# Editing a nanobody against a bacterial four-helix bundle protein

The starting design is a 116-residue nanobody (VHH) modelled against the helices of a bacterial four-helix bundle protein. Residues are numbered sequentially along each chain, not by an antibody scheme.

Target sequence: MRNSNGYRNFIAWQKANFLAHFIYNITQKFPKEELFGLTSQMRRCALSVCANIAEGYSRKTSRDKGNFYHIAIGSLTELEFFIDFAFERKYITQSDYVKVLPIHIETAKVLRGLLKAT

Starting nanobody: EVQLVESGGGLVQAGGSLRLSCAASGSIASFPASGWYRQAPGKQRVVVASIINSGTTGYSNSVKGRFTISRDNAKNTVYLQMNSLKPEDTAVYYCWLLSQSLTEYWGQGTQVTVSS

Computed backbone of the complex, before any changes:
């Protein structure tokens, strides 16, 4: 049952959530043959960042929290590769690429800050 | 609802500079991203620069190194410093804000014309 914002109050989660929604928007334009390929993988990576931040929030010890935040960082790094690859394949327009890069960079900065403070 | 008003456009010789300003009617601090688009005659509107509320920037390859985007939350203004202008930079330049719900807000545009 939802009764408060919980992990939704984390800046790192908020940035990751915004990035995930943006990834969903740009991957809607991808070729149909990528639906179960690059589209699926990028969306999974983006959601994984959000999910692992939420999981780390709910854990009791700093070690447990840190383990999940490290997984989130790993998913964000994997997403970086997919963004660049999709751009090289011309699935991502120059306009969307210029927009998504700073969003991804900021999410990485804030998430690393969360880990450091943990 | 925010309204955006661009200014600073005009006619300039190739190699010259212009600074565009985008004044917002309300606070821009709550907008995760902002930017400048341009639309050249007969072409689609495309982004040339973006900046998020933390100050991180992105640039299209055609303007990288020549244009600088900045954001002043205290003045609710987004700027585009355009240096080393070329005739291919001739376009209507539009200010753009992106809300947390991914709603886009646009200015009316300002004409930039670069003569050879």
């Amino acid at each position: 049952m939802r009764n408060s914002n919980g992990y939704r109050n984390f800046i790192a989660w908020q940035k990751a959530n915004f990035l995930a929604h943006f990834i969903y928007n740009i991957t809607q334009k991808f070729p149909k043959e990528e639906l179960f390929g690059l589209t699926s993988q990028m969306r999974r990576c983006a959601l994984s960042v959000c999910a692992n931040i939420a999981e780390g929030y709910s854990r009791k010890t700093s070690r447990d929290k840190g383990n999940f935040y490290h997984i989130a960082i790993g998913s964000l790094t994997e997403l970086e590769f997919f963004i660049d690859f999709a751009f090289e394949r011309k699935y991502i327009t120059q306009s969307d690429y210029v927009k998504v890069l700073p969003i991804h960079i900021e999410t990485a900065k804030v998430l690393r800050g969360l880990l450091k403070a943990t | 609802e925010v309204q955006l008003v661009e200014s600073g456009g005009g006619l300039v010789q190739a190699g010259g500079s212009l600074r565009l300003s985008c004044a917002a009617s309300g606070s821009i601090a709550s907008f995760p991203a902002s930017g400048w688009y341009r639309q050249a005659p007969g072409k689609q509107r495309v982004v040339v620069a973006s900046i998020i509320n933390s100050g991180t920037t992105g640039y299209s390859n055609s303007v990288k190194g020549r244009f600088t985007i900045s954001r002043d939350n205290a003045k609710n203004t987004v700027y585009l410093q355009m240096n080393s202008l070329k005739p291919e930079d001739t376009a209507v330049y539009y200010c753009w804000l992106l809300s947390q719900s991914l709603t886009e807000y646009w200015g009316q545009g300002t004409q930039v014309t670069v003569s050879s």

All structures and effects on binding described here come from computation, not experiment.

The binder's P32 (CDR1), L98 and L102 (CDR3) rest on target F18, with the leucines also reaching F22 and L102 reaching H21. In CDR2, S50 hydrogen-bonds to the backbone of target V98, N53 to K15 and S54 to E106, while I52 and T56 lie against target P102. Framework V47 covers target S95 and V98, and binder Y37, W96 and E104 surround target K99.

Each round edits the parent sequence, meaning the best design so far. All edits are to the binder.

## Round 1: P32Y, T56R and G58K

Here P32Y, T56R and G58K together sharply lower predicted binding. In the parent, P32 lies on target F18, T56 lies on target P102 and I105, and G58 grazes target V98 and P102. Larger side chains may crowd these sites, but the variant has no reliable pose and no edit can be singled out.

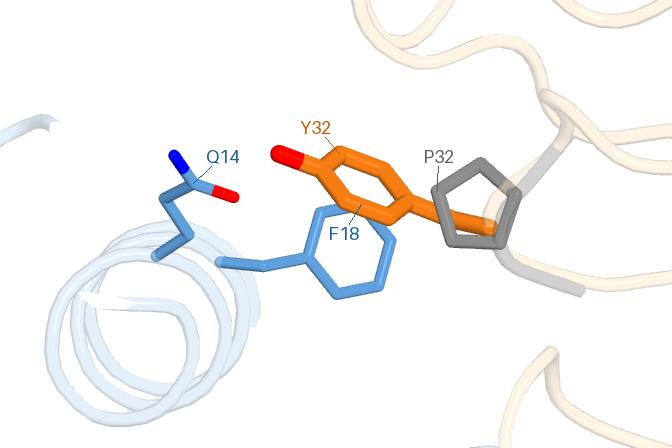
P32Y laid onto the parent's pose near target Q14 and F18, with the old side chain gray, the new one orange and target residues blue. Each close-up shows one of several predicted models, with close polar atoms joined by dashes; the text follows the consensus of the predictions, so the two can differ.

## Round 2: S50N

Applied to the parent sequence, S50N is predicted to disfavor binding. Serine hydrogen-bonds to the backbone of target V98, whereas the asparagine variant cannot be placed with confidence. A site so close to the helix may have room only for a small side chain.

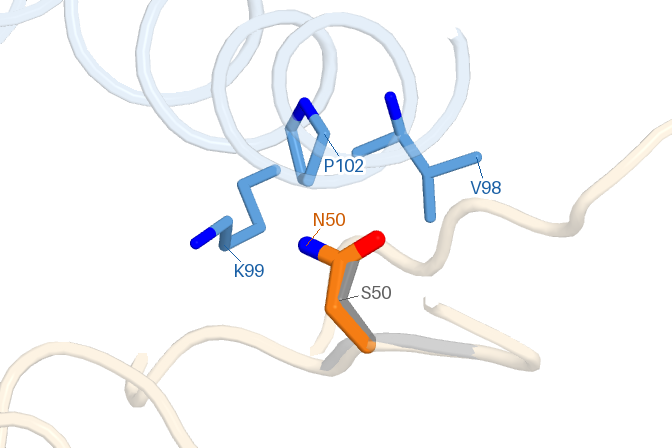
S50N laid onto the parent's pose beside target V98, K99 and P102.

## Round 3: E104D

The binder bearing E104D is expected to stick less well than the parent. The CDR3 glutamate forms a salt bridge with target K99, and aspartate keeps the charge with a shorter reach. That could matter here, but the uncertain pose leaves the cause open.

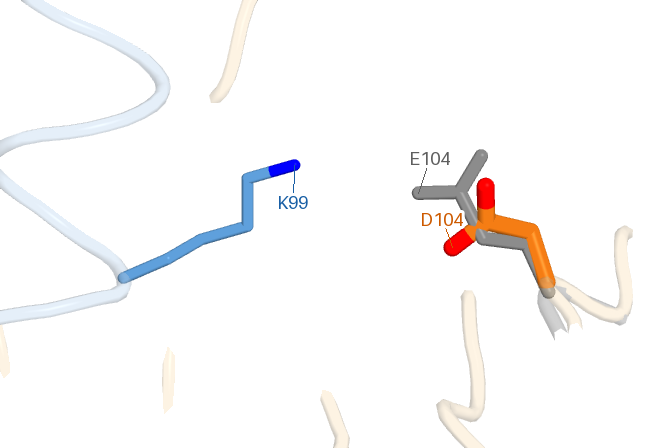
E104D laid onto the parent's pose near target K99.

## Round 4: N53S, T56I and L98I

For N53S, T56I and L98I, the computed verdict is little change. I56 adds target E106 to its packing partners, and binder Y37 settles against target S95. However, S53 loses the hydrogen bond to target K15, I98 only skims target F18 and F22, and binder L102 leaves F22. Gains and losses may cancel, and the parent stays.

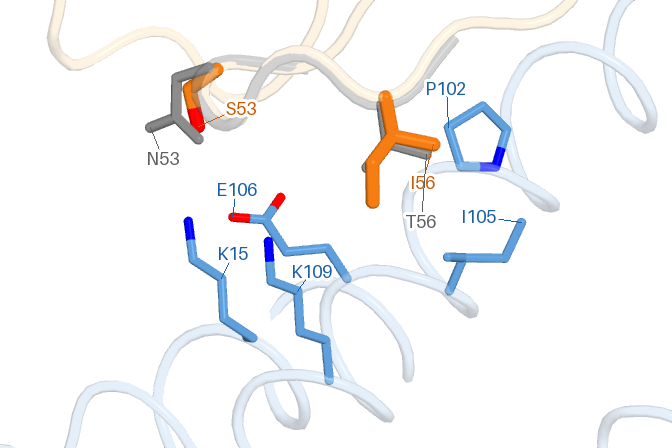
T56I and N53S with target K15, P102, I105, E106 and K109.

## Round 5: N53M, L98V and L102F

Here N53M, L98V and L102F greatly reduce predicted binding. Methionine gives up the amide that bonds to target K15, and both leucines on the target's aromatic patch change shape. Hydrophobicity alone may be insufficient there, though the edits are confounded and the pose is doubtful.

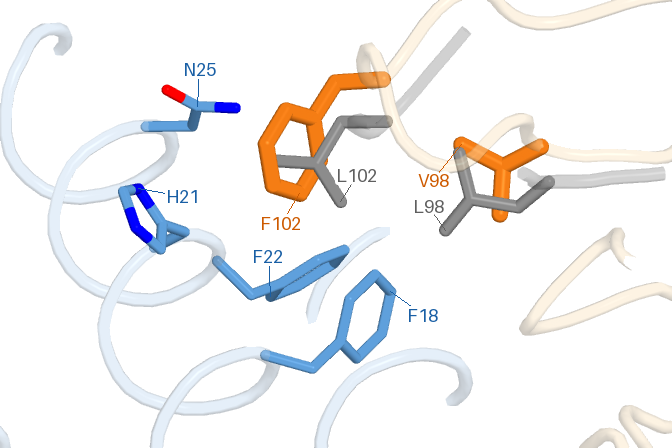
L102F and L98V with target F18, H21, F22 and N25.

## Round 6: S50K, S54G and T57N

Applied to the parent, S50K, S54G and T57N strongly disfavor modelled binding. They remove the hydroxyls that bond to target V98 and E106, and alter a residue that only brushes target P102. No dependable pose emerges, although the result fits a need for a small residue at binder position 50.

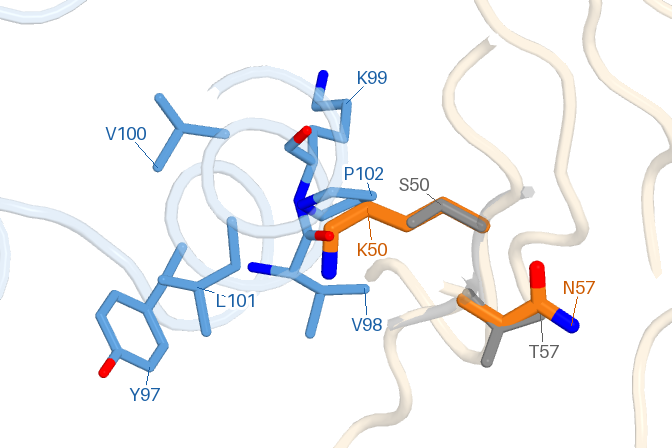
S50K and T57N laid onto the parent's pose along target Y97 to P102.

## Round 7: P32G, S50D and T57D

The binder bearing P32G, S50D and T57D is predicted to stick far less well than the parent. Glycine removes the ring that lies on target F18. Aspartate at position 50 puts a charge by the backbone of target V98, where burial could be costly. With three edits and no settled pose, these explanations are tentative.

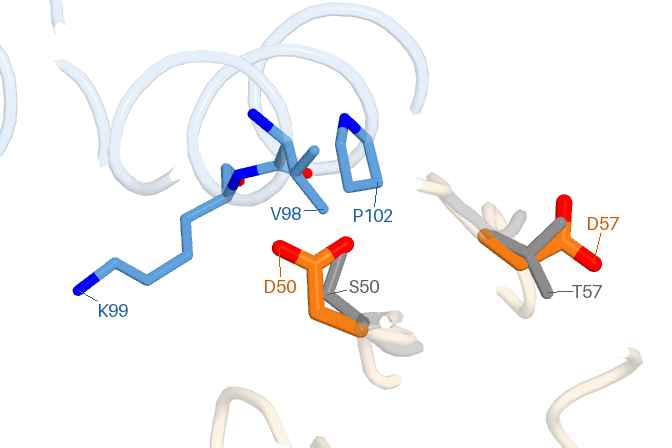
S50D and T57D laid onto the parent's pose near target V98, K99 and P102.

## Round 8: L102E

For L102E, the prediction is much weaker binding. Leucine nestles against target F18, H21 and F22, while the glutamate variant has no trustworthy placement. This largely nonpolar patch probably cannot repay the cost of stripping water from a carboxylate.

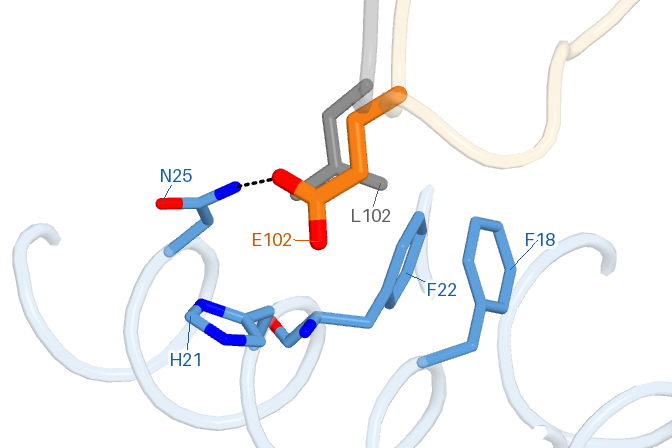
L102E with target F18, H21, F22 and N25.

## Round 9: S54K

Here S54K lowers predicted binding. Serine both touches and hydrogen-bonds to target E106. Lysine might seem a natural partner for that glutamate, yet the pose becomes uncertain, suggesting that a short hydrogen-bond donor suits the site better than a long, charged one.

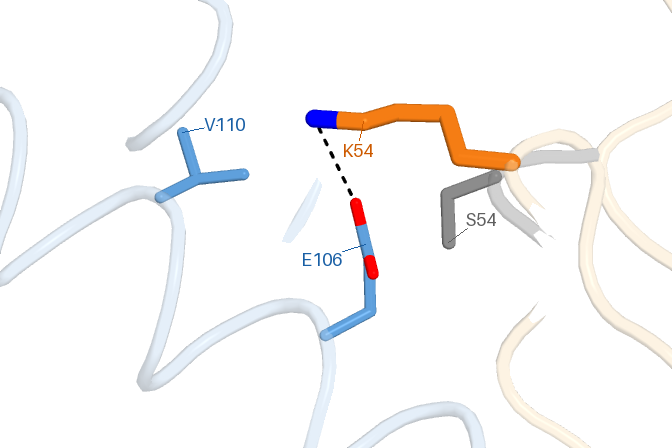
S54K with target E106 and V110.

## Round 10: T57G, Y59S and L98F

Applied to the parent, T57G, Y59S and L98F are computed to disfavor binding. T57 and Y59 hardly reach the target, whereas L98 rests on target F18 and F22. A rigid ring may fit poorly there, but the pose is unresolved and the CDR2 edits could equally disturb their loop.

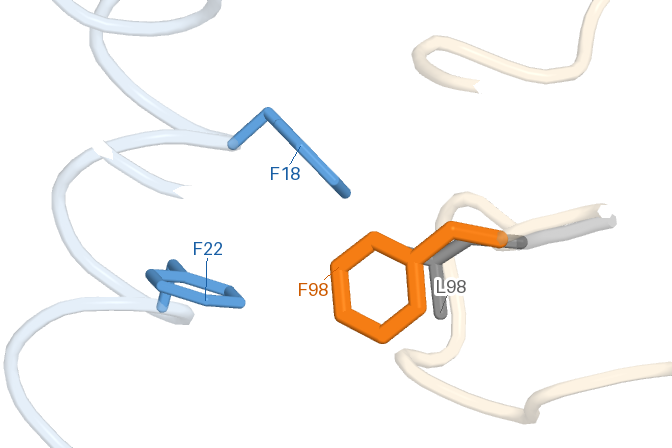
L98F with target F18 and F22.

## Round 11: N53R, Y59I and W96Q

The binder bearing N53R, Y59I and W96Q is expected to stick about as well as the parent, which is retained. R53 finds no steady partner, I59 remains peripheral, Q96 scarcely meets target K99, and binder L98 leaves target F18. In possible compensation, binder V47 and S50 gain packing on target Q94 and K99 respectively, and T56 hydrogen-bonds to target E106.

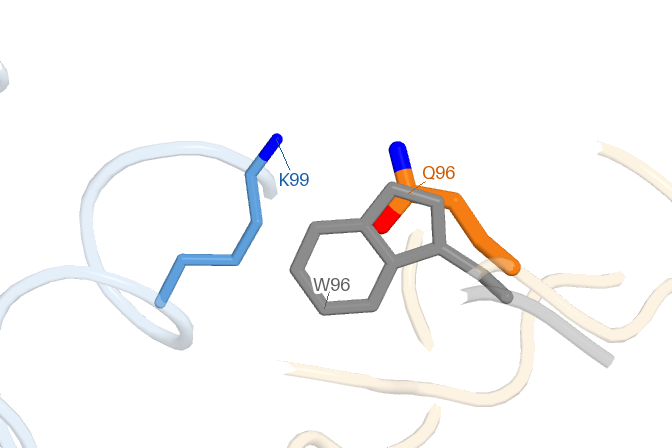
W96Q with target K99.

## Round 12: P32F, N53Y and G58L

For P32F, N53Y and G58L, the computed verdict is weaker binding. The edits add bulk beside target F18, K15 and the V98–P102 stretch. Crowding is plausible, as in round 1, but there is no credible pose to show where.

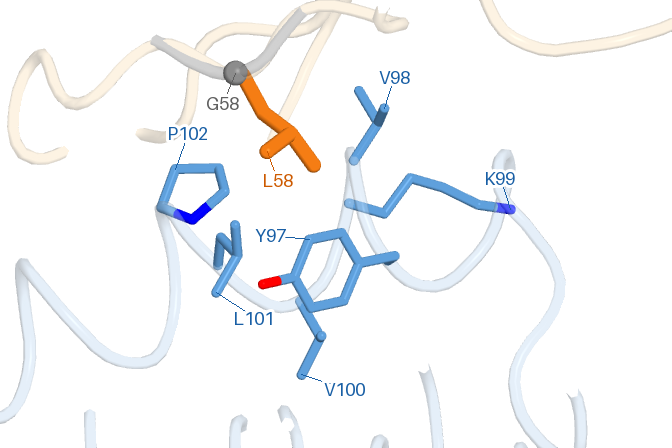
G58L laid onto the parent's pose along target Y97 to P102.

## Round 13: Q100I

Here Q100I raises predicted binding, and the variant becomes the parent sequence. Both side chains only graze target F18, so direct contact explains little. Binder L102 gains packing on target N25, hinting that the branched, nonpolar isoleucine helps seat CDR3.

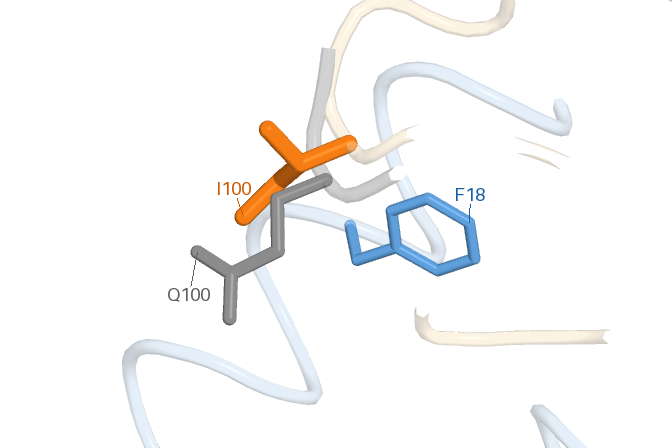
Q100I with target F18.

## Round 14: I100P

Applied to the new parent, I100P strongly disfavors predicted binding and leaves the pose in doubt. Isoleucine's contact with target F18 is slight, so its loss is an unlikely explanation. Proline restricts the backbone and may distort the loop carrying binder L98 and L102.

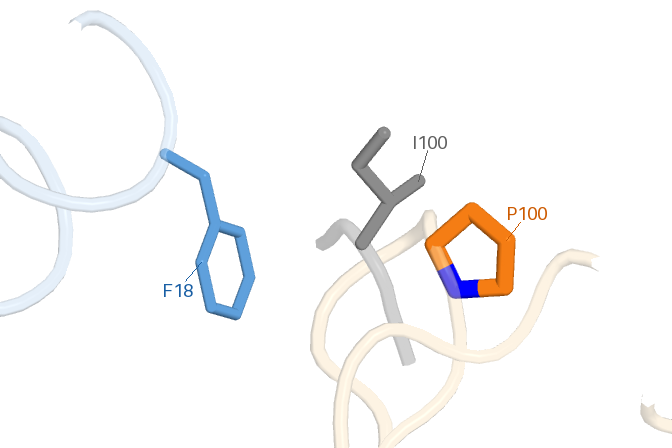
I100P laid onto the parent's pose near target F18.

## Round 15: A33L, N53D and T56I

The binder bearing A33L, N53D and T56I is predicted to stick far better than the parent, and all three edits are carried forward. In CDR1, L33 packs against target K99, where alanine had no steady contact. D53 turns the hydrogen bond with target K15 into a salt bridge, despite lying near the like-charged target E106. I56 again extends its packing to E106.

Binder S54 loses its packing on target E106, and binder E104 loses its salt bridge to target K99, so that bridge appears dispensable in this setting. No edit is tested alone, so the credit is shared.

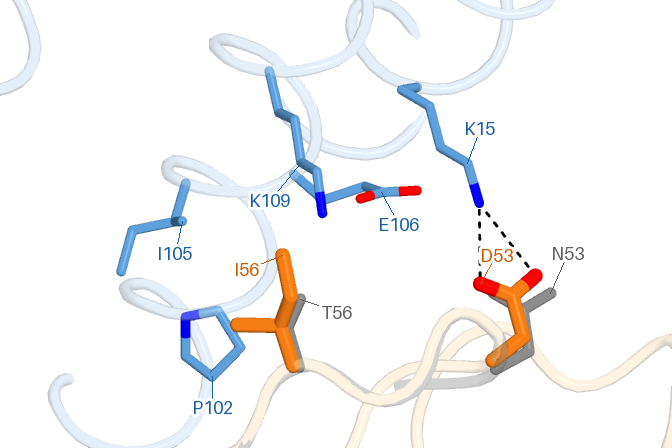
T56I and N53D with target K15, P102, I105, E106 and K109.

## Round 16: I52T

For I52T, the prediction is stronger binding, and the edit is kept. Isoleucine packs against target P102, I103 and E106. Threonine keeps the branched shape and the P102 and E106 contacts, and adds a hydrogen bond to E106, a likely source of the gain. Binder L33 takes over the packing on target I103, and framework S60 reaches target Q94.

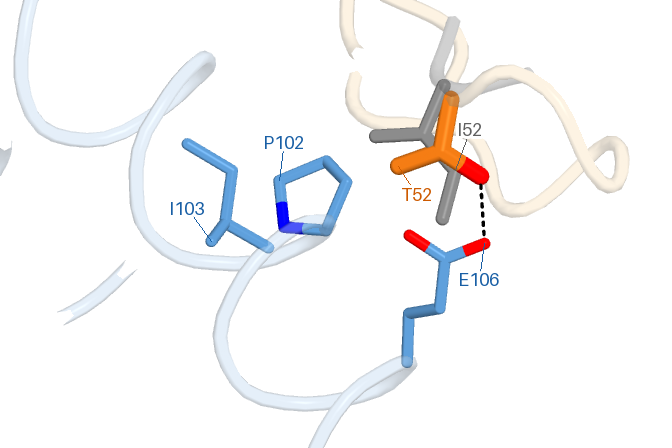
I52T with target P102, I103 and E106.

## The final design

The best design carries A33L, I52T, N53D, T56I and Q100I. Its modelled interface is confident, and its predicted binding is far better than that of the starting design.

Final nanobody: EVQLVESGGGLVQAGGSLRLSCAASGSIASFPLSGWYRQAPGKQRVVVASITDSGITGYSNSVKGRFTISRDNAKNTVYLQMNSLKPEDTAVYYCWLLSISLTEYWGQGTQVTVSS

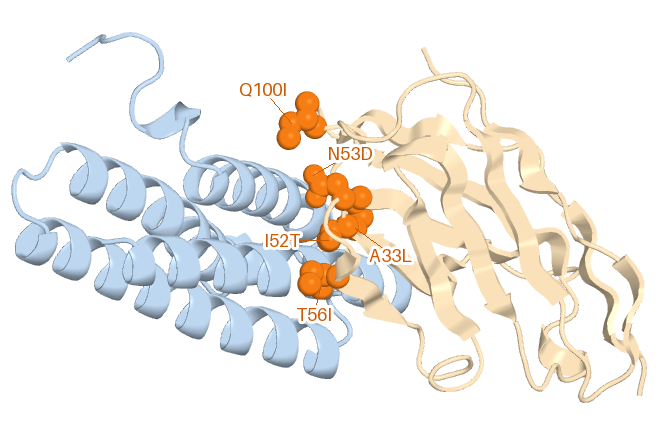
The final complex, with the target pale blue, the binder pale orange and side chains that differ from the start as orange spheres.

## What this target wants from a binder

At the target's F18, H21 and F22 patch, the predictions favor nonpolar side chains: leucines at binder positions 98 and 102, flanked by P32 and I100.

Along the target helix from Q94 to E106, they favor small hydroxyl-bearing residues, with S50 bonding to the V98 backbone and T52 and S54 to E106. Binder V47 covers target S95 and V98, while Y37 and W96 hold target K99. L33 on target K99 and I103, I56 on target P102 and I105, and D53 opposite target K15 are favored as a set.

The predictions argue against glutamate at binder position 102, proline at 100, lysine at 54 and replacing S50 with anything larger. Shortening E104 is also unfavorable in the starting design. Bulky residues at 32 and 58 are suspect, although they appear only alongside other edits.